The target is an aminoacyl-tRNA deacylase from Archaea, possibly a single domain of it.

Target sequence: MEKTNPMRHLDRLKIPYEAIYYDGQGLNGMEIAEANGQDPNRVFKSLMTMGKEKCYYCFLVPVSGELDLKKAAASVGEKSVSMLKSDQLLPLMGYVHGGCSPLCTKRPVTVVIDESAKKEDYMYFSAGKVGCQLKVKVEDLPKMMEFRFADIRRPESVQ

Starting minibinder: SGEPLSDEELKETASRMIREALREMGVPEENIEEAVEDYADDAENFVYEGRKRRMNREEFEELIRAFFRD

Folding the sequences together gives this model.
Amino acid sequence: MEKTNPMRHLDRLKIPYEAIYYDGQGLNGMEIAEANGQDPNRVFKSLMTMGKEKCYYCFLVPVSGELDLKKAAASVGEKSVSMLKSDQLLPLMGYVHGGCSPLCTKRPVTVVIDESAKKEDYMYFSAGKVGCQLKVKVEDLPKMMEFRFADIRRPESVQ
Amino acid sequence: SGEPLSDEELKETASRMIREALREMGVPEENIEEAVEDYADDAENFVYEGRKRRMNREEFEELIRAFFRD
Repeated sequence: MEKTNPMRHLDRLKIPYEAIYYDGQGLNGMEIAEANGQDPNRVFKSLMTMGKEKCYYCFLVPVSGELDLKKAAASVGEKSVSMLKSDQLLPLMGYVHGGCSPLCTKRPVTVVIDESAKKEDYMYFSAGKVGCQLKVKVEDLPKMMEFRFADIRRPESVQ
Repeated sequence: SGEPLSDEELKETASRMIREALREMGVPEENIEEAVEDYADDAENFVYEGRKRRMNREEFEELIRAFFRD
């Protein structure tokens, strides 16, 4: 199985990870977690956004939740942030929808990880390709990238 | 024309345009094949996106040009 650029990045840093391959076509994050037998609170989606011109932000939230765009903007000092459109995502970030990683983006991003990750010992996020994830220790995150934790997840609705 | 590219056409086009972009960036001909390896993930992503969106040649080439633009 071929390694991705995020995997090569972790290899060069000698950071342990597990690569997980799956058929990701047509599945959302919750469906992927179920199919892989993963805790959806440990599986994080990487959401690529833009603030003011040429400022890009990568927000990681559990697949069990949604990004709160107002909290996200506040966490990085922007008045607002917006999701990159599909036709912008690949040219600007080097990734496709469903295969976004916080590692090895084509342009610099500021990374913010939902603070729920702090209570976990390991987590999953994309290896930069649809159908491929990295499982890493949460304690190793500072070794692989600059980032901050923040409360960026939308509150759950109560019925 | 306006027909979606086949998988073979997507792969051939991505391979060709990556090499063209590298030459435009000034990569010496003897170094092209090594430099292409740095874009292996991008080539796969181009093909994935082109297939998923059923891109025709004009759309697909513009995607790749936009990727290499600045």

Every structure and every effect on binding described here is predicted by computation, not measured.

## Step 1: S6T and A66S

With the replacements S6T and A66S, the binder ranks higher than the starting design. It becomes the parent, the best design so far, on which the next step builds.

Binder position 6 lies in a loop and has no steady contact with the target as either serine or threonine. Position 66, in helix 3, rests against the target's P91 both before and after gaining a hydroxyl group. These contacts don't explain the gain, and this step alone can't assign it to either replacement.

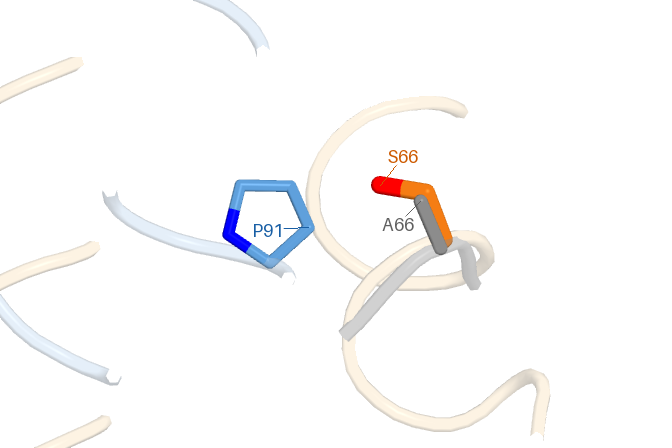
A66S beside the target's P91, with the old side chain in gray, the new one in orange and the target in blue. Throughout, dashed lines are the polar contacts of just the one model drawn; the text counts only contacts that most of the models share.

## Step 2: E37Y

E37Y, in helix 2, ranks lower, so the parent stays. The binder's glutamate has no lasting target contact, and the tyrosine only grazes the target's R8. Trading a charge for a large ring adds little interface, though the contacts don't show why it hurts.

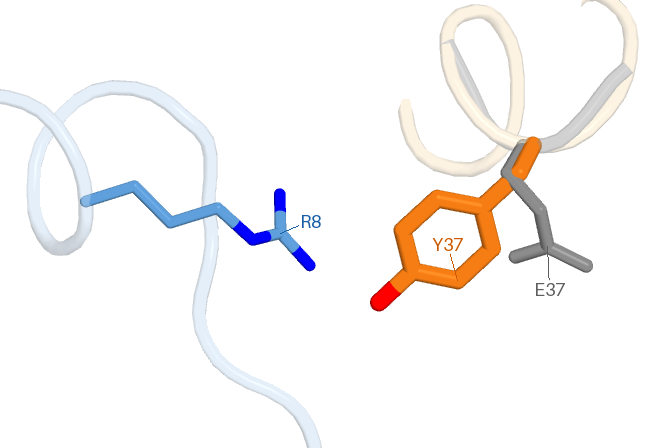
E37Y and the target's R8.

## Step 3: K52Q and F67G

Together, K52Q and F67G rank far lower, and neither is kept. In the parent, K52 in helix 2 just brushes the target's H97. The binder's F67, in helix 3, lies against the target's P91 and K106 and makes a backbone hydrogen bond to that lysine.

The variant can't be placed on the target with confidence. Glycine removes the whole ring and tends to loosen helices, making it a plausible cause, but its effect isn't separated from that of K52Q.

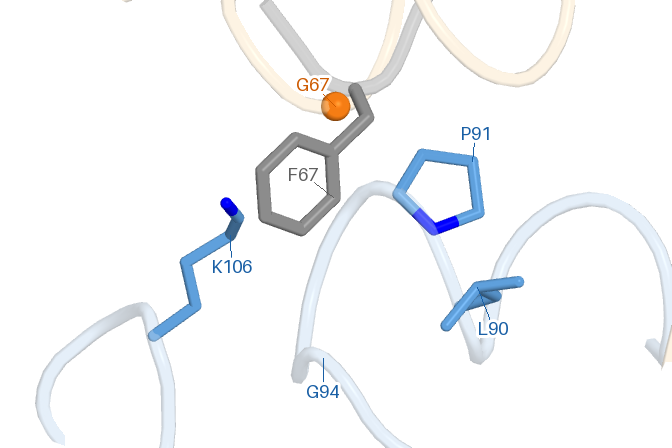
F67G among the target's L90, P91, G94 and K106.

## Step 4: S66A

S66A restores the original alanine while keeping the binder's T6, and it ranks far lower. The serine touches the target's P91, whereas the alanine here holds no steady contact. Over in helix 2, the binder's E49 also loses touch with the target's L90 and V96.

That distant loss suggests the serine helps this particular parent settle onto the target. S66 stays.

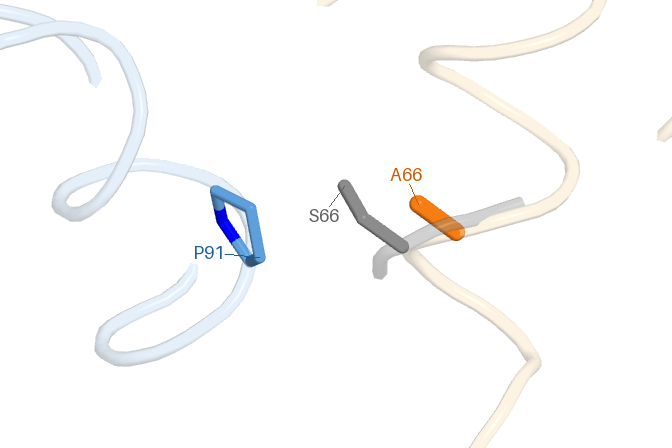
S66A next to the target's P91.

## Step 5: F67E

The single replacement F67E ranks far lower and is dropped. Where the phenylalanine sat against the target's P91 and K106, there is now no reliable model of the complex.

A glutamate near a lysine might promise a salt bridge. But proline's ring and the hydrocarbon stem of lysine form a greasy surface, which probably suits an aromatic ring much better than a carboxylate that prefers water.

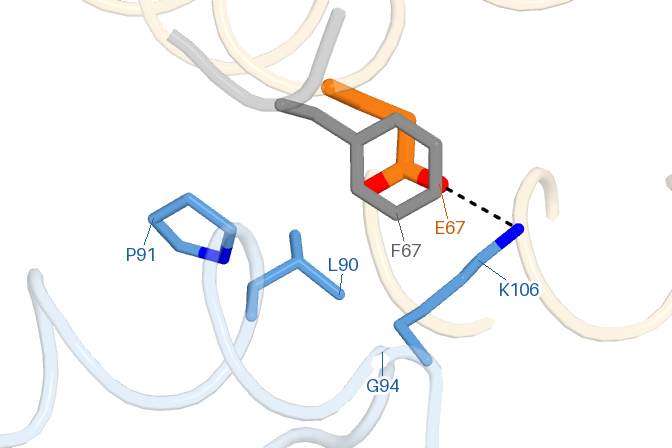
F67E with the target's L90, P91, G94 and K106.

## Step 6: D41Y and E49L

Pairing D41Y with E49L, both in helix 2, sends the design far lower in rank, leaving the parent in place. The binder's D41 nestles against the target's T4 and N5 and hydrogen-bonds to the N5 backbone. The binder's E49 lies along the target's L90 and V96.

With both acids replaced, no convincing arrangement emerges. Tyrosine may be too bulky for the aspartate's polar niche, but either replacement could be responsible.

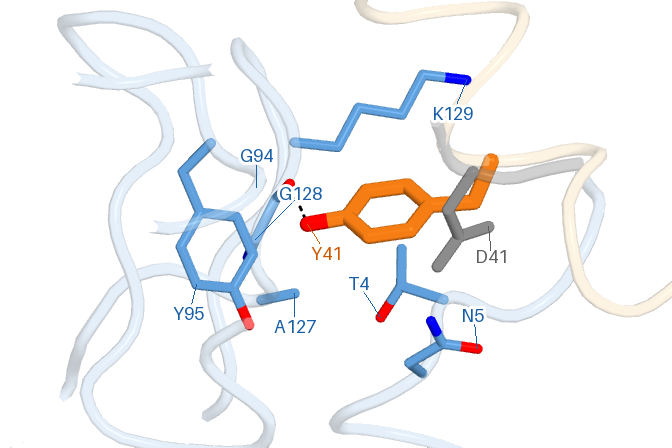
D41Y amid target residues including T4, N5, G128 and K129.

## Step 7: E44L and F67N

The combination of E44L and F67N ranks far lower and is set aside. Leucine can't form the salt bridge that links the binder's E44, in helix 2, to the target's K129. Asparagine is a small, polar substitute for the ring that covers the target's P91 and K106.

The variant's position on the target is uncertain, and both losses may contribute.

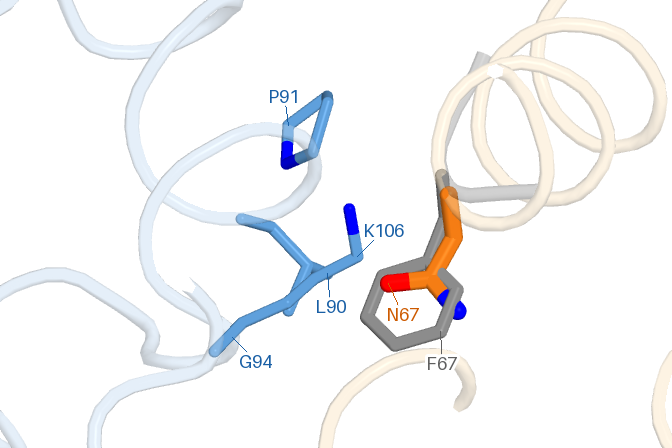
F67N, with the variant laid onto the parent's pose, near the target's L90, P91, G94 and K106.

## Step 8: R53S and F67I

R53S with F67I also ranks far lower, so the parent is unchanged. The binder's R53, in helix 2, has only a glancing contact with the target's S86, while the binder's F67 is well seated on the target's P91 and K106.

No trustworthy placement is found for the variant. Since isoleucine is hydrophobic, this hints that greasiness alone isn't enough at position 67, although R53S clouds that reading.

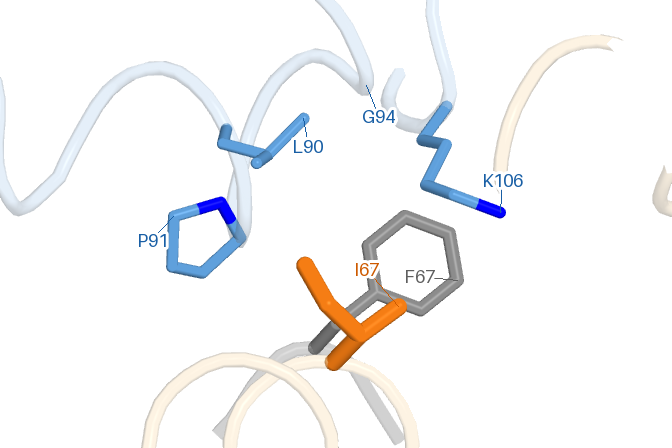
F67I facing the target's L90, P91, G94 and K106.

## Step 9: E49M

On its own, E49M ranks lower, and the glutamate is retained. Methionine leans on the same target residues, L90 and V96, so the contacts don't account for the drop. One possibility is that glutamate already covers them with its carbon stem while keeping its charged tip in water.

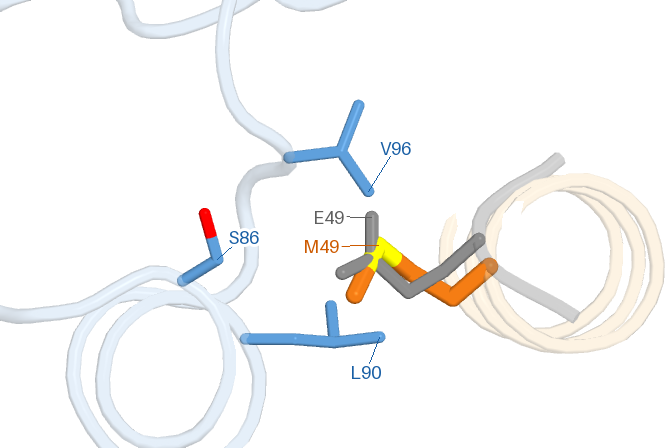
E49M alongside the target's S86, L90 and V96.

## Step 10: D42F

D42F, in helix 2, ranks higher and gives a new parent. The aspartate hardly reaches the target's G94, but the phenylalanine presses against both G94 and K106. Elsewhere, the binder's D38 gains a backbone hydrogen bond to the target's N5, and the binder's F67 now meets the target's G94 too.

Glycine has no side chain, leaving its backbone open to a flat ring. The new phenylalanine probably extends the nonpolar patch around the binder's F67.

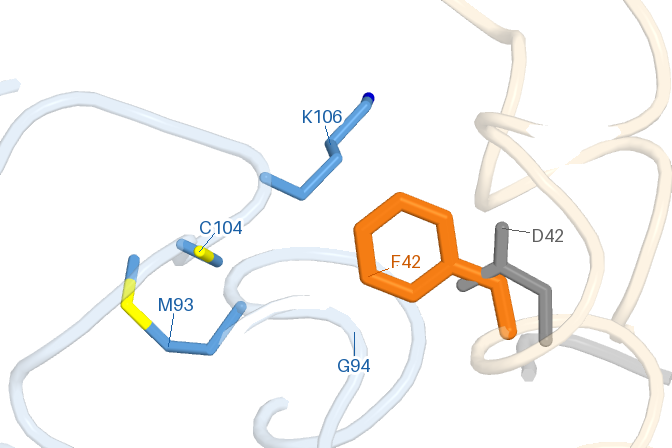
D42F with the target's M93, G94, C104 and K106.

## Step 11: S66A

Made in the parent that now carries F42, S66A ranks about the same. Serine and alanine both touch the target's P91, and the parent keeps its serine.

The same replacement was very costly in step 4. Perhaps the binder's F42 now steadies the interface enough that the hydroxyl matters little. The value of a residue can depend on the rest of the design.

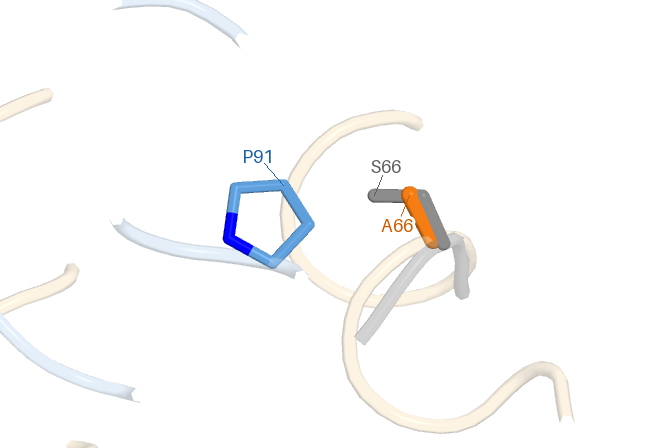
S66A and the target's P91.

## Step 12: N45R

With N45R, in helix 2, the design ranks far lower and isn't carried forward. The binder's asparagine hydrogen-bonds to the backbones of the target's G94 and G128 and sits against V96. Arginine keeps all of these and also reaches the target's L90 and Y95.

The losses appear elsewhere: the binder's D38 gives up its bond to the target's N5, while the binder's F42 and F67 part from the target's K106 and G94, respectively. The longer side chain seems to fit only by unsettling its neighbors.

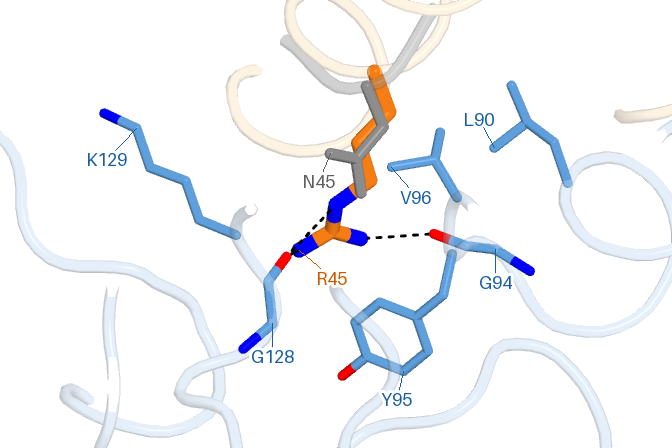
N45R among the target's L90, G94, Y95, V96, G128 and K129.

## Step 13: F67T

F67T ranks far lower than the parent, which keeps its phenylalanine. Threonine still touches the target's P91 and K106, but the contact with G94 and the backbone hydrogen bond to K106 are gone. The binder's S66 also comes away from the target's P91.

Read with the earlier replacements here, this suggests that a large, flat ring both fills the site and holds helix 3 in position.

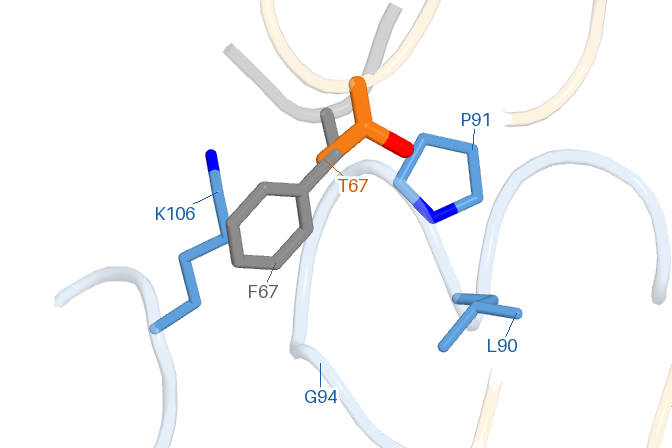
F67T beside the target's L90, P91, G94 and K106.

## Step 14: N45V

N45V lands far lower in the ranking and is discarded. No dependable model of the complex results. Valine's side chain can't make the asparagine's hydrogen bonds to the target's G94 and G128, and its branched shape is less comfortable in a helix. Either could contribute.

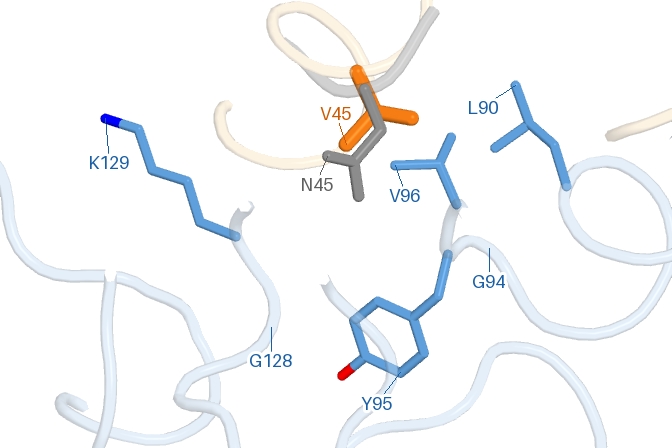
N45V near target residues including G94, V96 and G128.

## Step 15: F46Y

F46Y adds only a hydroxyl to a ring in helix 2, yet it ranks far lower and isn't kept. Both rings rest on the target's L90. However, the binder's L63 and F67 lose contact with the target's P91, and the binder's D38 loses its bond to the target's N5.

A new salt bridge from the binder's D70 to the target's R107 doesn't make up for this. Accommodating the hydroxyl may nudge helix 3 off the proline.

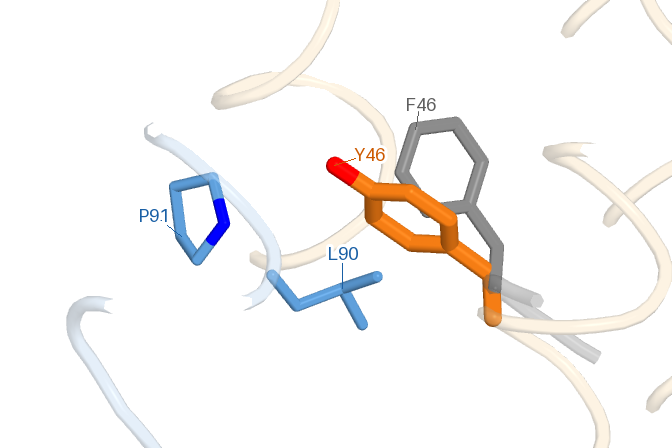
F46Y with the target's L90 and P91.

## Step 16: E44D

Shortening a side chain by one carbon, E44D ranks higher and joins the parent. Aspartate preserves the salt bridge to the target's K129 and now also nestles against that lysine. The binder's D41 gains a salt bridge to it as well.

The shorter acid appears to draw the lysine into a spot where both aspartates, about one helical turn apart, can share its charge.

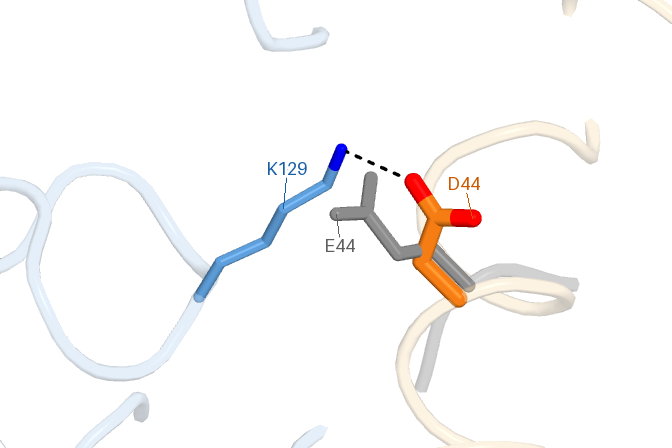
E44D and the target's K129.

## Step 17: N45M

The N45M variant ranks far lower, so asparagine remains. Methionine touches the target's L90, Y95 and V96 but gives up the hydrogen bonds to G94 and G128. The binder also loses D38's bond to the target's N5, F42's contact with the target's K106 and D44's close fit against the target's K129. A new salt bridge between the binder's D41 and the target's R8 doesn't compensate.

Together with arginine and valine, this suggests that position 45 needs both compact size and hydrogen bonding.

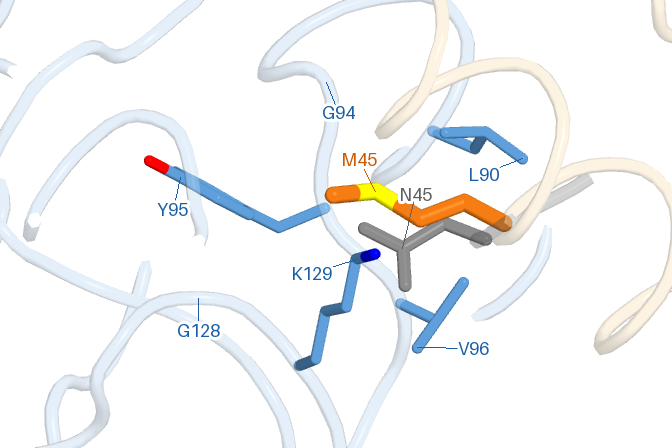
N45M surrounded by the target's L90, G94, Y95, V96, G128 and K129.

## Step 18: D41Q

D41Q ranks lower, and the parent stands. Glutamine keeps the contact with the target's T4 and the hydrogen bond to the N5 backbone, and adds bonds to the backbones of the target's A127 and G128. But it no longer fits closely against the target's N5 or K129, and being neutral, it forfeits the salt bridge.

The binder's F42 and D44 also lose their snug contacts with the target's K106 and K129, respectively. The extra hydrogen bonds seem to be worth less than a short, well-placed acid.

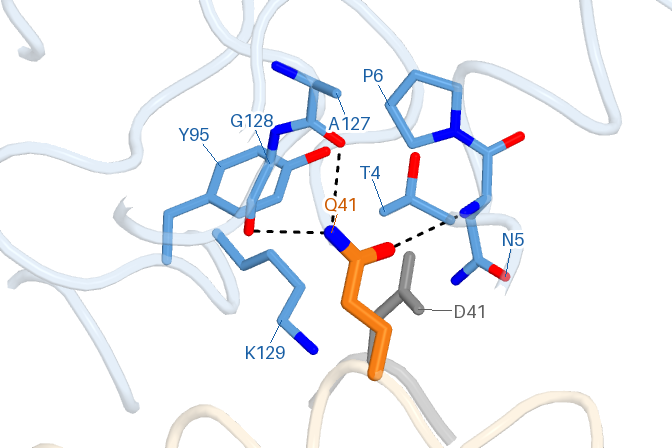
D41Q with target residues including T4, N5, A127, G128 and K129.

## What this target wants

The best design is the parent from step 16. It carries S6T, D42F, E44D and A66S, ranks far higher than the start, and has a confidently predicted interface.

Final sequence: SGEPLTDEELKETASRMIREALREMGVPEENIEEAVEDYADFADNFVYEGRKRRMNREEFEELIRSFFRD

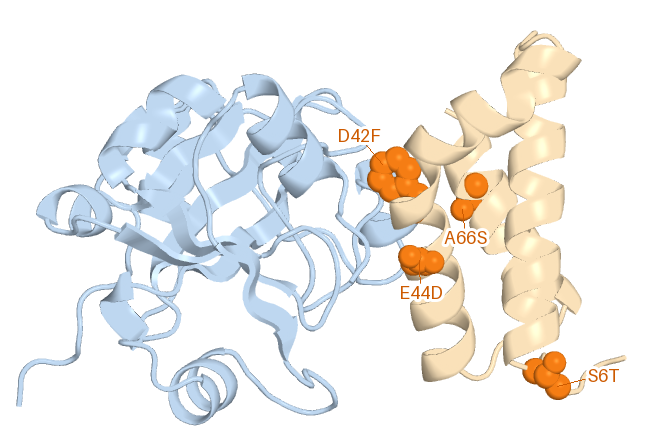
The whole final complex, with the target in pale blue, the binder in pale orange and side chains that differ from the start as orange spheres.

The predictions favor phenylalanines at binder positions 42, 46 and 67, covering the target's L90, P91, G94 and K106. Every design without the ring at 67 ranks far lower, and even an added hydroxyl at 46 is very costly. Around this patch, the binder's L63 meets the target's L90 and P91, and the binder's Y48 meets the target's V96 and V130, though neither position is varied. Glutamate is favored over methionine at binder position 49. Serine is the safer choice at 66, although alanine does about as well once F42 is present.

On the polar side, the predictions favor short side chains: asparagine at binder position 45 to bond with the backbone of the target's G94 and G128, and aspartates at 41 and 44 to share the target's K129. The binder's D38 and D41 also hydrogen-bond to the target's N5.

For predicted binding, the things to avoid are a long or hydrophobic residue at binder position 45, a larger neutral one at 41, and the loss of any of those phenylalanines. New contacts are not enough to recommend a replacement when they come at the expense of the ones its neighbors already make.